# Editing a minibinder against a bacterial Smr domain-containing protein

The target, a bacterial Smr domain-containing protein: MEPIELPIDGVLDLHTFHPKDVPDLLTDYFTECVRRNIFSVRIIHGKGKGILKKKVRGCLKRSDLVISFREAPGDAGGWGATLVELRCPG

The starting 65-residue minibinder: QYFTFKNGKFTLNELYEKLYKKYGVPFDPKVEQILLFVGLRAKRMNLSLDEAVEDAYKRIKRAQQ

Predicted structure:
């Protein structure tokens, strides 16, 4: 059976992960997105918990790959998701 | 098939099969999501299949806490 490439589409759902895993996951995912020329990413961290959202946004503030981020509009997840714009290399 | 995606040295199907054999982790959408990200990490970090299995198990256990 011939392998195919991993499906990377710019949507990352983190709400099921432990907050301690978030820095690694964001680094790995953003690095691959940039390699594939994907620069608009939606991070789904969930509603009502706040712990994962706070962890994600802390990582986004520190990331060299992130130009900006903002809360998703209601039809894209609202306060349960964050929209991220990644830096285009070169 | 869904797990035929290659991440360098092995497929995600191979990762899941070994994870199941070693630790008995049942398949579900949360495990699937974790396996996909461990696959990305293994590709970037050049992890062996065994290293990827241990990384996946650690993250699965942590997600259950």

The site includes the target's N-terminal loop (Met1 to Asp9), a second loop carrying Thr16, Phe17 and His18, and a helix lined with the acidic Asp21, Asp24, Asp28 and Glu32, followed by Arg35 and Arg36. The starting binder meets it with an N-terminal loop and its second and third helices. All structures and outcomes here come from a computational model and, though plausible, are untested by experiment. Each design is compared with the current lead, initially the starting sequence.

## Arg41Ala and Lys43Tyr

On the binder's second helix, Arg41 forms salt bridges with target Asp24 and Asp28, and Lys43 with target Glu5 and Glu32. What happens when they become alanine and tyrosine?

The pair is expected to hurt badly, and the binder can no longer be placed reliably. Losing two positive charges against an acidic surface may be responsible, though neither edit can be blamed individually.

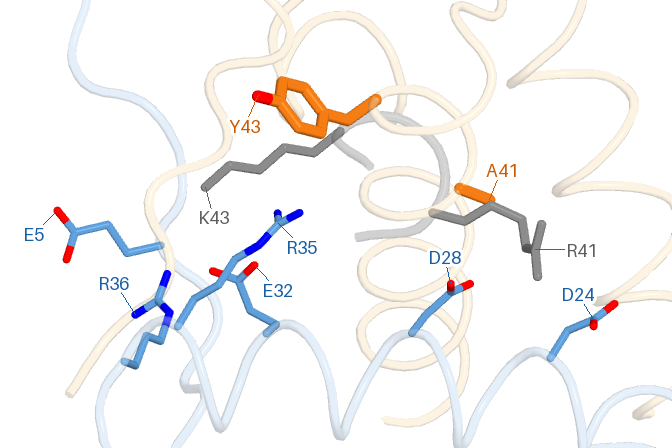
Arg41Ala and Lys43Tyr, with old side chains gray, new ones orange, and target residues, including Glu5, Asp24, Asp28 and Glu32, blue. Each close-up shows one of several predicted models, with close polar atoms joined by dashes; the discussion ignores those that don't recur across predictions.

## Lys43Arg and Arg44Lys

Binder Lys43 pairs with target Glu5 and Glu32, while its neighbor Arg44 pairs with target Asp28 and touches Thr31. How does exchanging these two basic residues fare?

The exchange is expected to hurt. No dependable binding arrangement emerges. Since charge is preserved, side-chain length or hydrogen-bonding geometry probably matters at one or both positions.

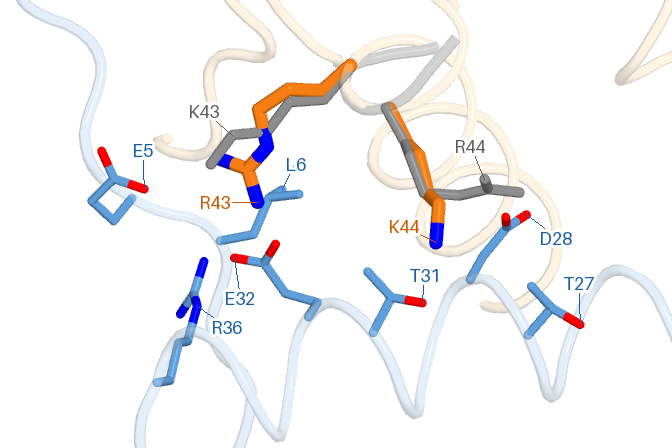
Lys43Arg and Arg44Lys, overlaid on the earlier pose, near target Glu5, Asp28, Thr31 and Glu32.

## Arg44Asn

What if binder Arg44 alone, with its contacts to target Asp28 and Thr31, becomes a short, neutral asparagine?

Little change is expected, and the current lead stays. Asn44 hydrogen-bonds to target Asp28 and Arg35, perhaps compensating for the lost salt bridge and for reduced packing elsewhere against target Leu6, Ile8 and Phe17.

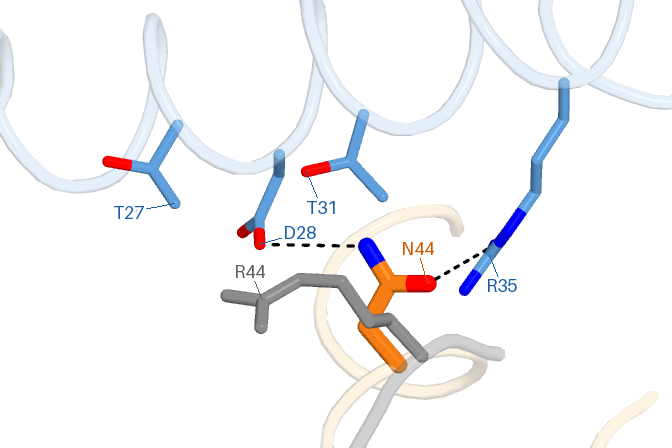
Arg44Asn with target Thr27, Asp28, Thr31 and Arg35.

## Leu40Thr

Leu40, on the binder's second helix, nestles among target Leu6, Ile8, Tyr29 and Glu32. What does threonine do here?

It is expected to hurt, and leaves the binder's placement uncertain. Threonine is shorter, more polar and branched next to the backbone, so it probably cannot fill the space between the target's loop and helix as leucine does.

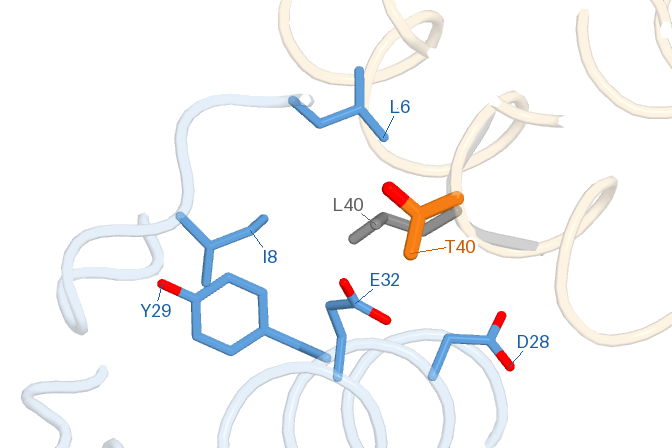
Leu40Thr, overlaid on the earlier pose, with target Leu6, Ile8, Tyr29 and Glu32.

## Ile34Glu

Earlier in the same helix, binder Ile34 rests against target Phe17. How does glutamate compare?

This edit is expected to hurt, with no trustworthy pose to inspect. A carboxylate is likely a poor partner for the hydrophobic ring, and nearby target Asp21 may repel it.

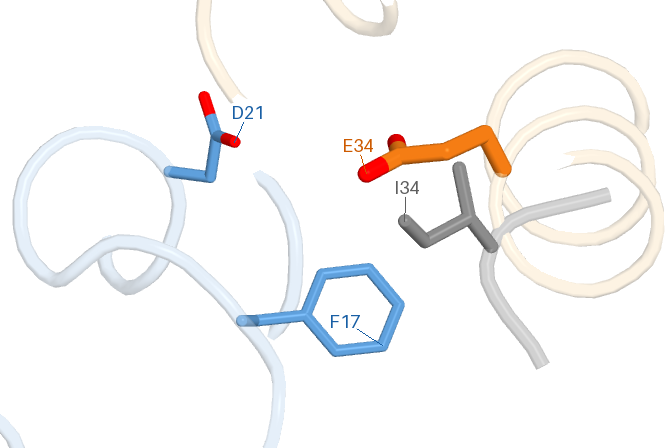
Ile34Glu beside target Phe17 and Asp21.

## Gly39Met

Gly39, also on the binder's second helix, only grazes target Leu6. What follows from giving it a methionine side chain?

The edit is expected neither to help nor to hurt, and is not kept. Met39 does settle against target Leu6, but the cost of ordering a flexible side chain may cancel that gain.

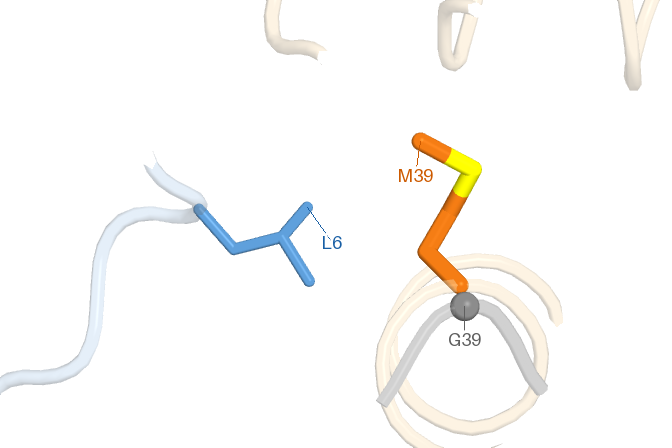
Gly39Met beside target Leu6.

## Ala63Thr

Ala63, on the binder's third helix, makes glancing contact with target His18. Does threonine change anything?

No real difference is expected, so alanine stays. The binder shifts, and its Phe5 loses contact with target Leu6. Thr63 merely brushes target Thr16 and His18, probably too lightly to contribute much.

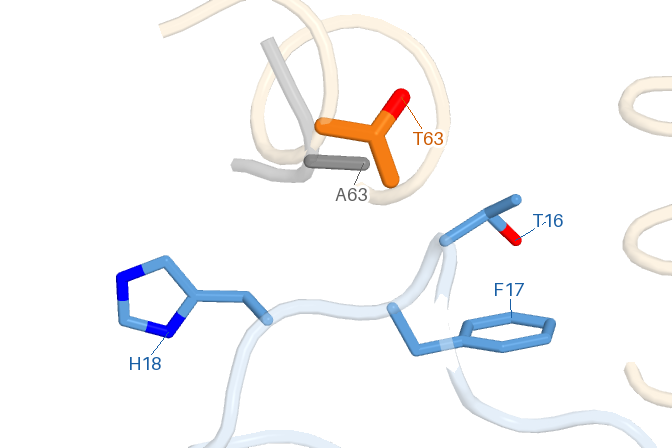
Ala63Thr with target Thr16, Phe17 and His18.

## Arg41His

Binder Arg41 lies against target Asp24 and Asp28, forming salt bridges with both. What is the effect of histidine?

Histidine is expected to help, and this design becomes the current lead. His41 still touches both aspartates and hydrogen-bonds to Asp28. Binder Arg44 gains contact with target Thr27, and binder Lys43 is no longer close to the positive target Arg36. A compact hydrogen-bond donor may seat the helix better, outweighing the lost salt bridges.

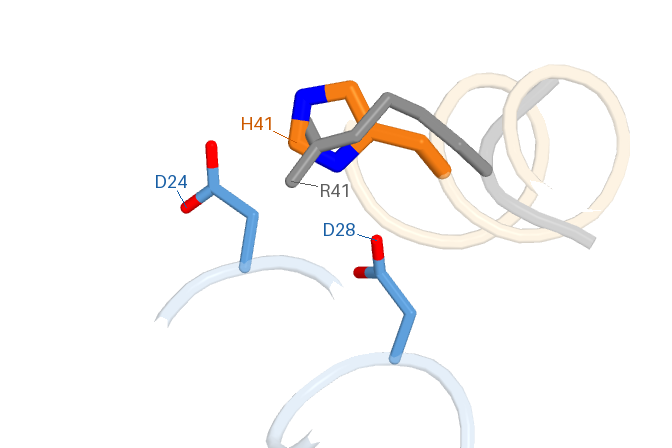
Arg41His with target Asp24 and Asp28.

## Phe3Met

In the current lead, Phe3 of the binder's N-terminal loop leans on target Ile4. How does methionine fare instead?

The expected effect is negligible, and the edit is dropped. Met3 finds no consistent partner on the target, which suggests that the ring's contact contributes little.

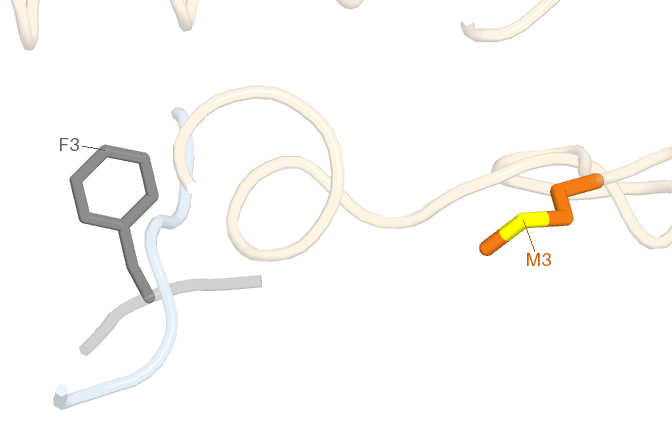
Phe3Met, with the old binder overlaid on the new pose and no target residue near enough to draw.

## Leu40Ile

Binder Leu40 now contacts target Leu6 and Glu32. What happens with its isomer, isoleucine?

The swap is expected to hurt. Ile40 touches target Asp28 in place of leucine's partners. With size and hydrophobicity nearly unchanged, shape is the likely cause: isoleucine, like threonine, branches next to the backbone, whereas leucine carries its bulk farther out.

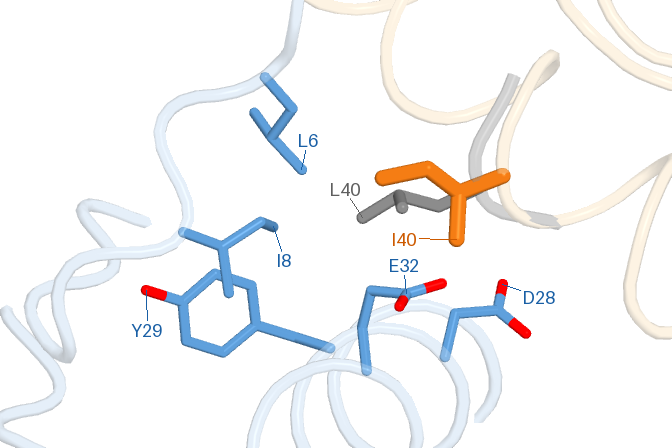
Leu40Ile among target Leu6, Ile8, Asp28, Tyr29 and Glu32.

## Glu32Gln

The binder's own Glu32, on its second helix, has no persistent contact with the target. What comes of replacing its acid with an amide?

The edit is expected to help, and it joins His41 in the current lead. Gln32 lies against target Ile4. A neutral side chain is probably easier to place beside this hydrophobic residue, and removing a negative charge may also suit the acidic site.

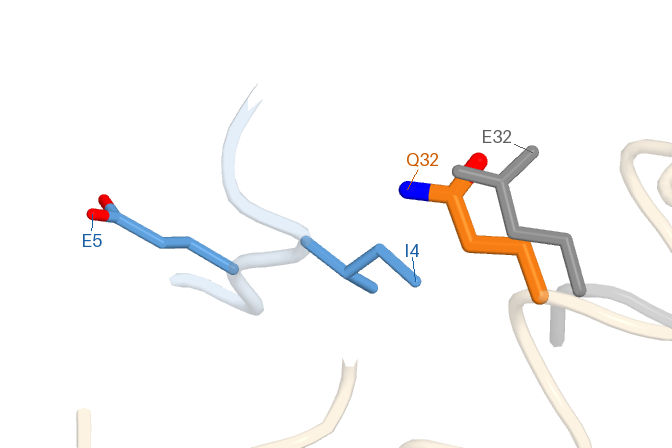
Binder Glu32Gln with target Ile4 and Glu5.

## Lys30Met and Arg62Thr

Lys30, on the binder's second helix, skims target Thr16. Arg62, on the third, forms a salt bridge with target Asp21 and touches His18 and the like-charged Lys20. What if they become methionine and threonine?

Together they are expected to hurt severely. Thr62 still touches target His18 and Lys20, but the salt bridge is gone. Met30 makes no lasting contact, and binder Leu36 parts from target Glu5. Losing the Asp21 pairing is a plausible cause, although both edits remove positive charge and their effects cannot be separated.

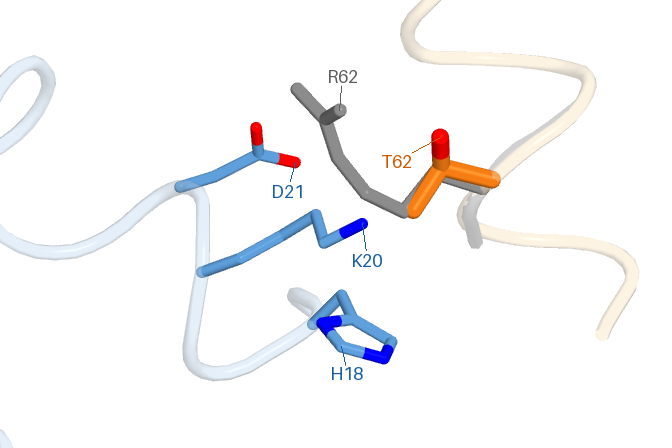
Arg62Thr with target His18, Lys20 and Asp21.

## Leu35Ala

Leu35, on the binder's second helix, does not consistently touch the target. How does trimming it to alanine turn out?

Trimming is expected to hurt. Ala35 also lacks a steady partner, while binder Gln1 gains a backbone hydrogen bond with target Ile8, and binder Tyr2 meets target Glu5 and Pro7. These contacts do not explain the result; leucine may support the binder's own fold.

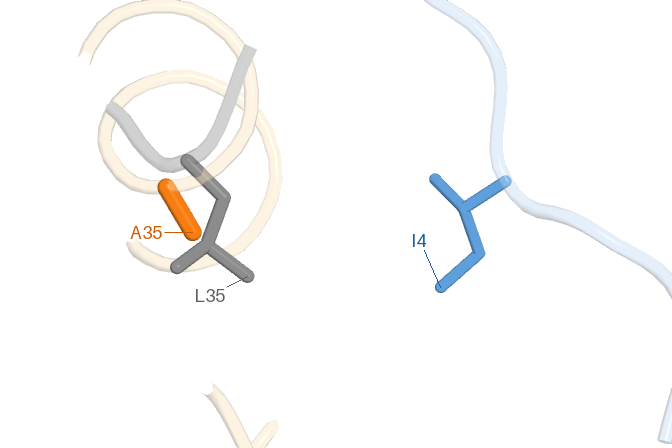
Leu35Ala near target Ile4.

## Leu36Gly and Met45Lys

On the second helix, binder Leu36 covers target Ile4, Glu5 and Leu6, while binder Met45 has no regular target contact. What do glycine and lysine do in their places?

This combination is expected to help, and both edits enter the current lead. Gly36 scarcely reaches target Leu6, and Lys45 has no stable partner. Elsewhere, binder Phe27 meets target Met1, binder Gln33 hydrogen-bonds to the backbone of target Asp13, and binder Leu40 reaches target Asp28. Less bulk may let the surfaces settle together, and added positive charge may complement the site, but neither edit is tested alone.

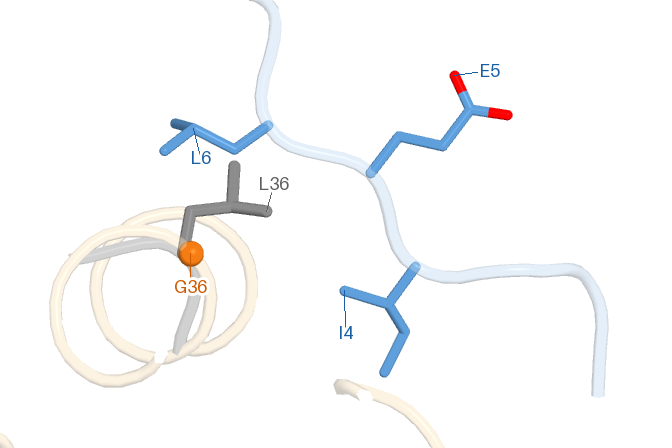
Leu36Gly with target Ile4, Glu5 and Leu6.

## Leu35Ala alongside Gly36

With glycine next door, binder Leu35 now lightly touches target Ile4. What does alanine do in this setting?

Here it is expected to hurt greatly. Ala35 loses that touch, and binder Asn13 also leaves target Ile4, although binder Phe3 gains contact with target Leu6. Leucine may again be bracing the fold, perhaps more importantly beside a flexible glycine.

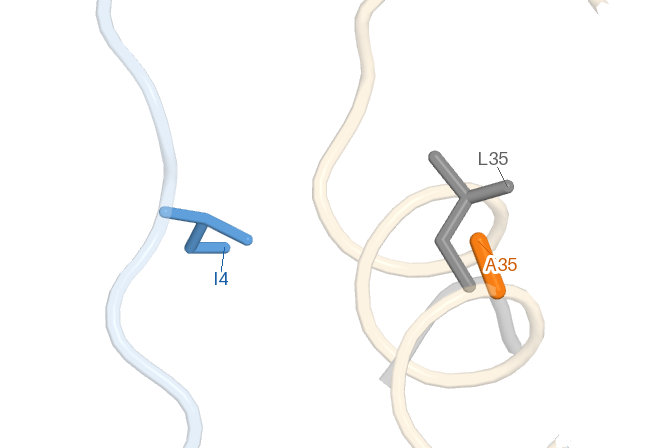
Leu35Ala shown with target Ile4.

## Leu40Ala

Binder Leu40 now sits against target Leu6, Asp28, Tyr29 and Glu32. What results from shortening it to alanine?

The edit is expected to hurt a great deal, and the model finds no convincing placement for the binder. A methyl group probably leaves leucine's space largely empty. The current lead is unchanged.

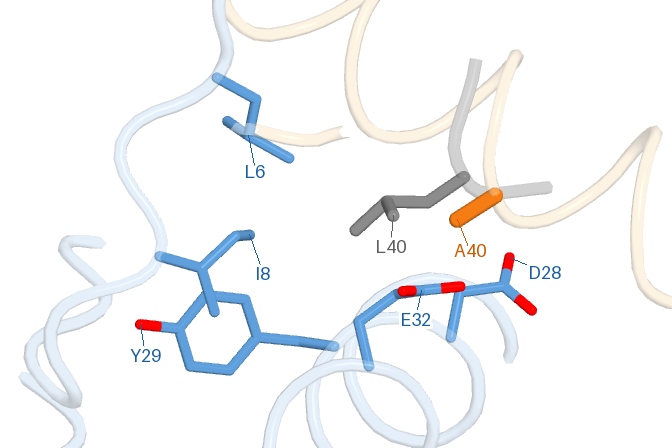
Leu40Ala among target Leu6, Ile8, Asp28, Tyr29 and Glu32.

## The resulting design

The best design overall carries Glu32Gln, Leu36Gly, Arg41His and Met45Lys. It is predicted to be far better than the start, and its interface is modelled with confidence.

Its sequence: QYFTFKNGKFTLNELYEKLYKKYGVPFDPKVQQILGFVGLHAKRKNLSLDEAVEDAYKRIKRAQQ

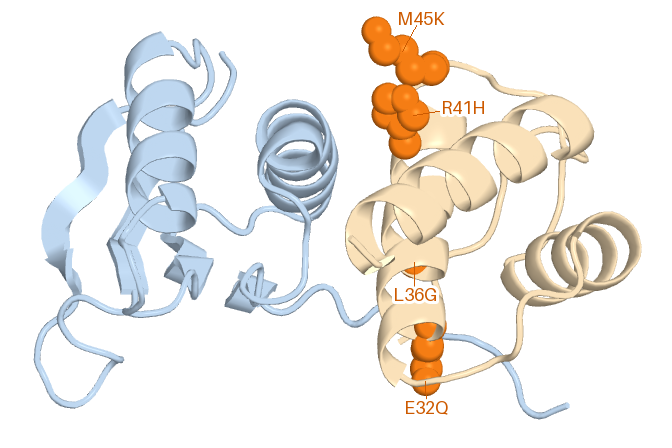
The whole final complex, with the target pale blue, the binder pale orange, and side chains that differ from the start as orange spheres.

## What this target wants from a binder

The predictions favor a hydrophobic center on the binder's second helix. Position 40 needs leucine's shape against target Leu6, Tyr29 and Glu32, with threonine, isoleucine and alanine all expected to hurt. Binder Ile34 and the untested Phe37 cover target Phe17, and glutamate at 34 is disfavored.

Along the target's acidic helix, the predictions favor hydrogen-bond donors and selected positive charges. Histidine outperforms arginine at binder position 41, facing target Asp24 and Asp28, while position 44 accepts arginine or asparagine. Binder Lys43 and Arg62, paired with target Glu32 and Asp21 respectively, seem worth keeping, though the evidence comes from double edits. Binder Arg59 adds untested salt bridges to target Asp21 and Asp24.

Near the target's N-terminal loop, which binder Leu12, Asn13, Tyr16 and Phe27 contact in the final model, the predictions prefer neutral glutamine at binder position 32, and Gly36 when combined with Lys45. They argue against shrinking binder Leu35, despite its slight contact, and against stripping pairs of positive charges from the face that meets this acidic site.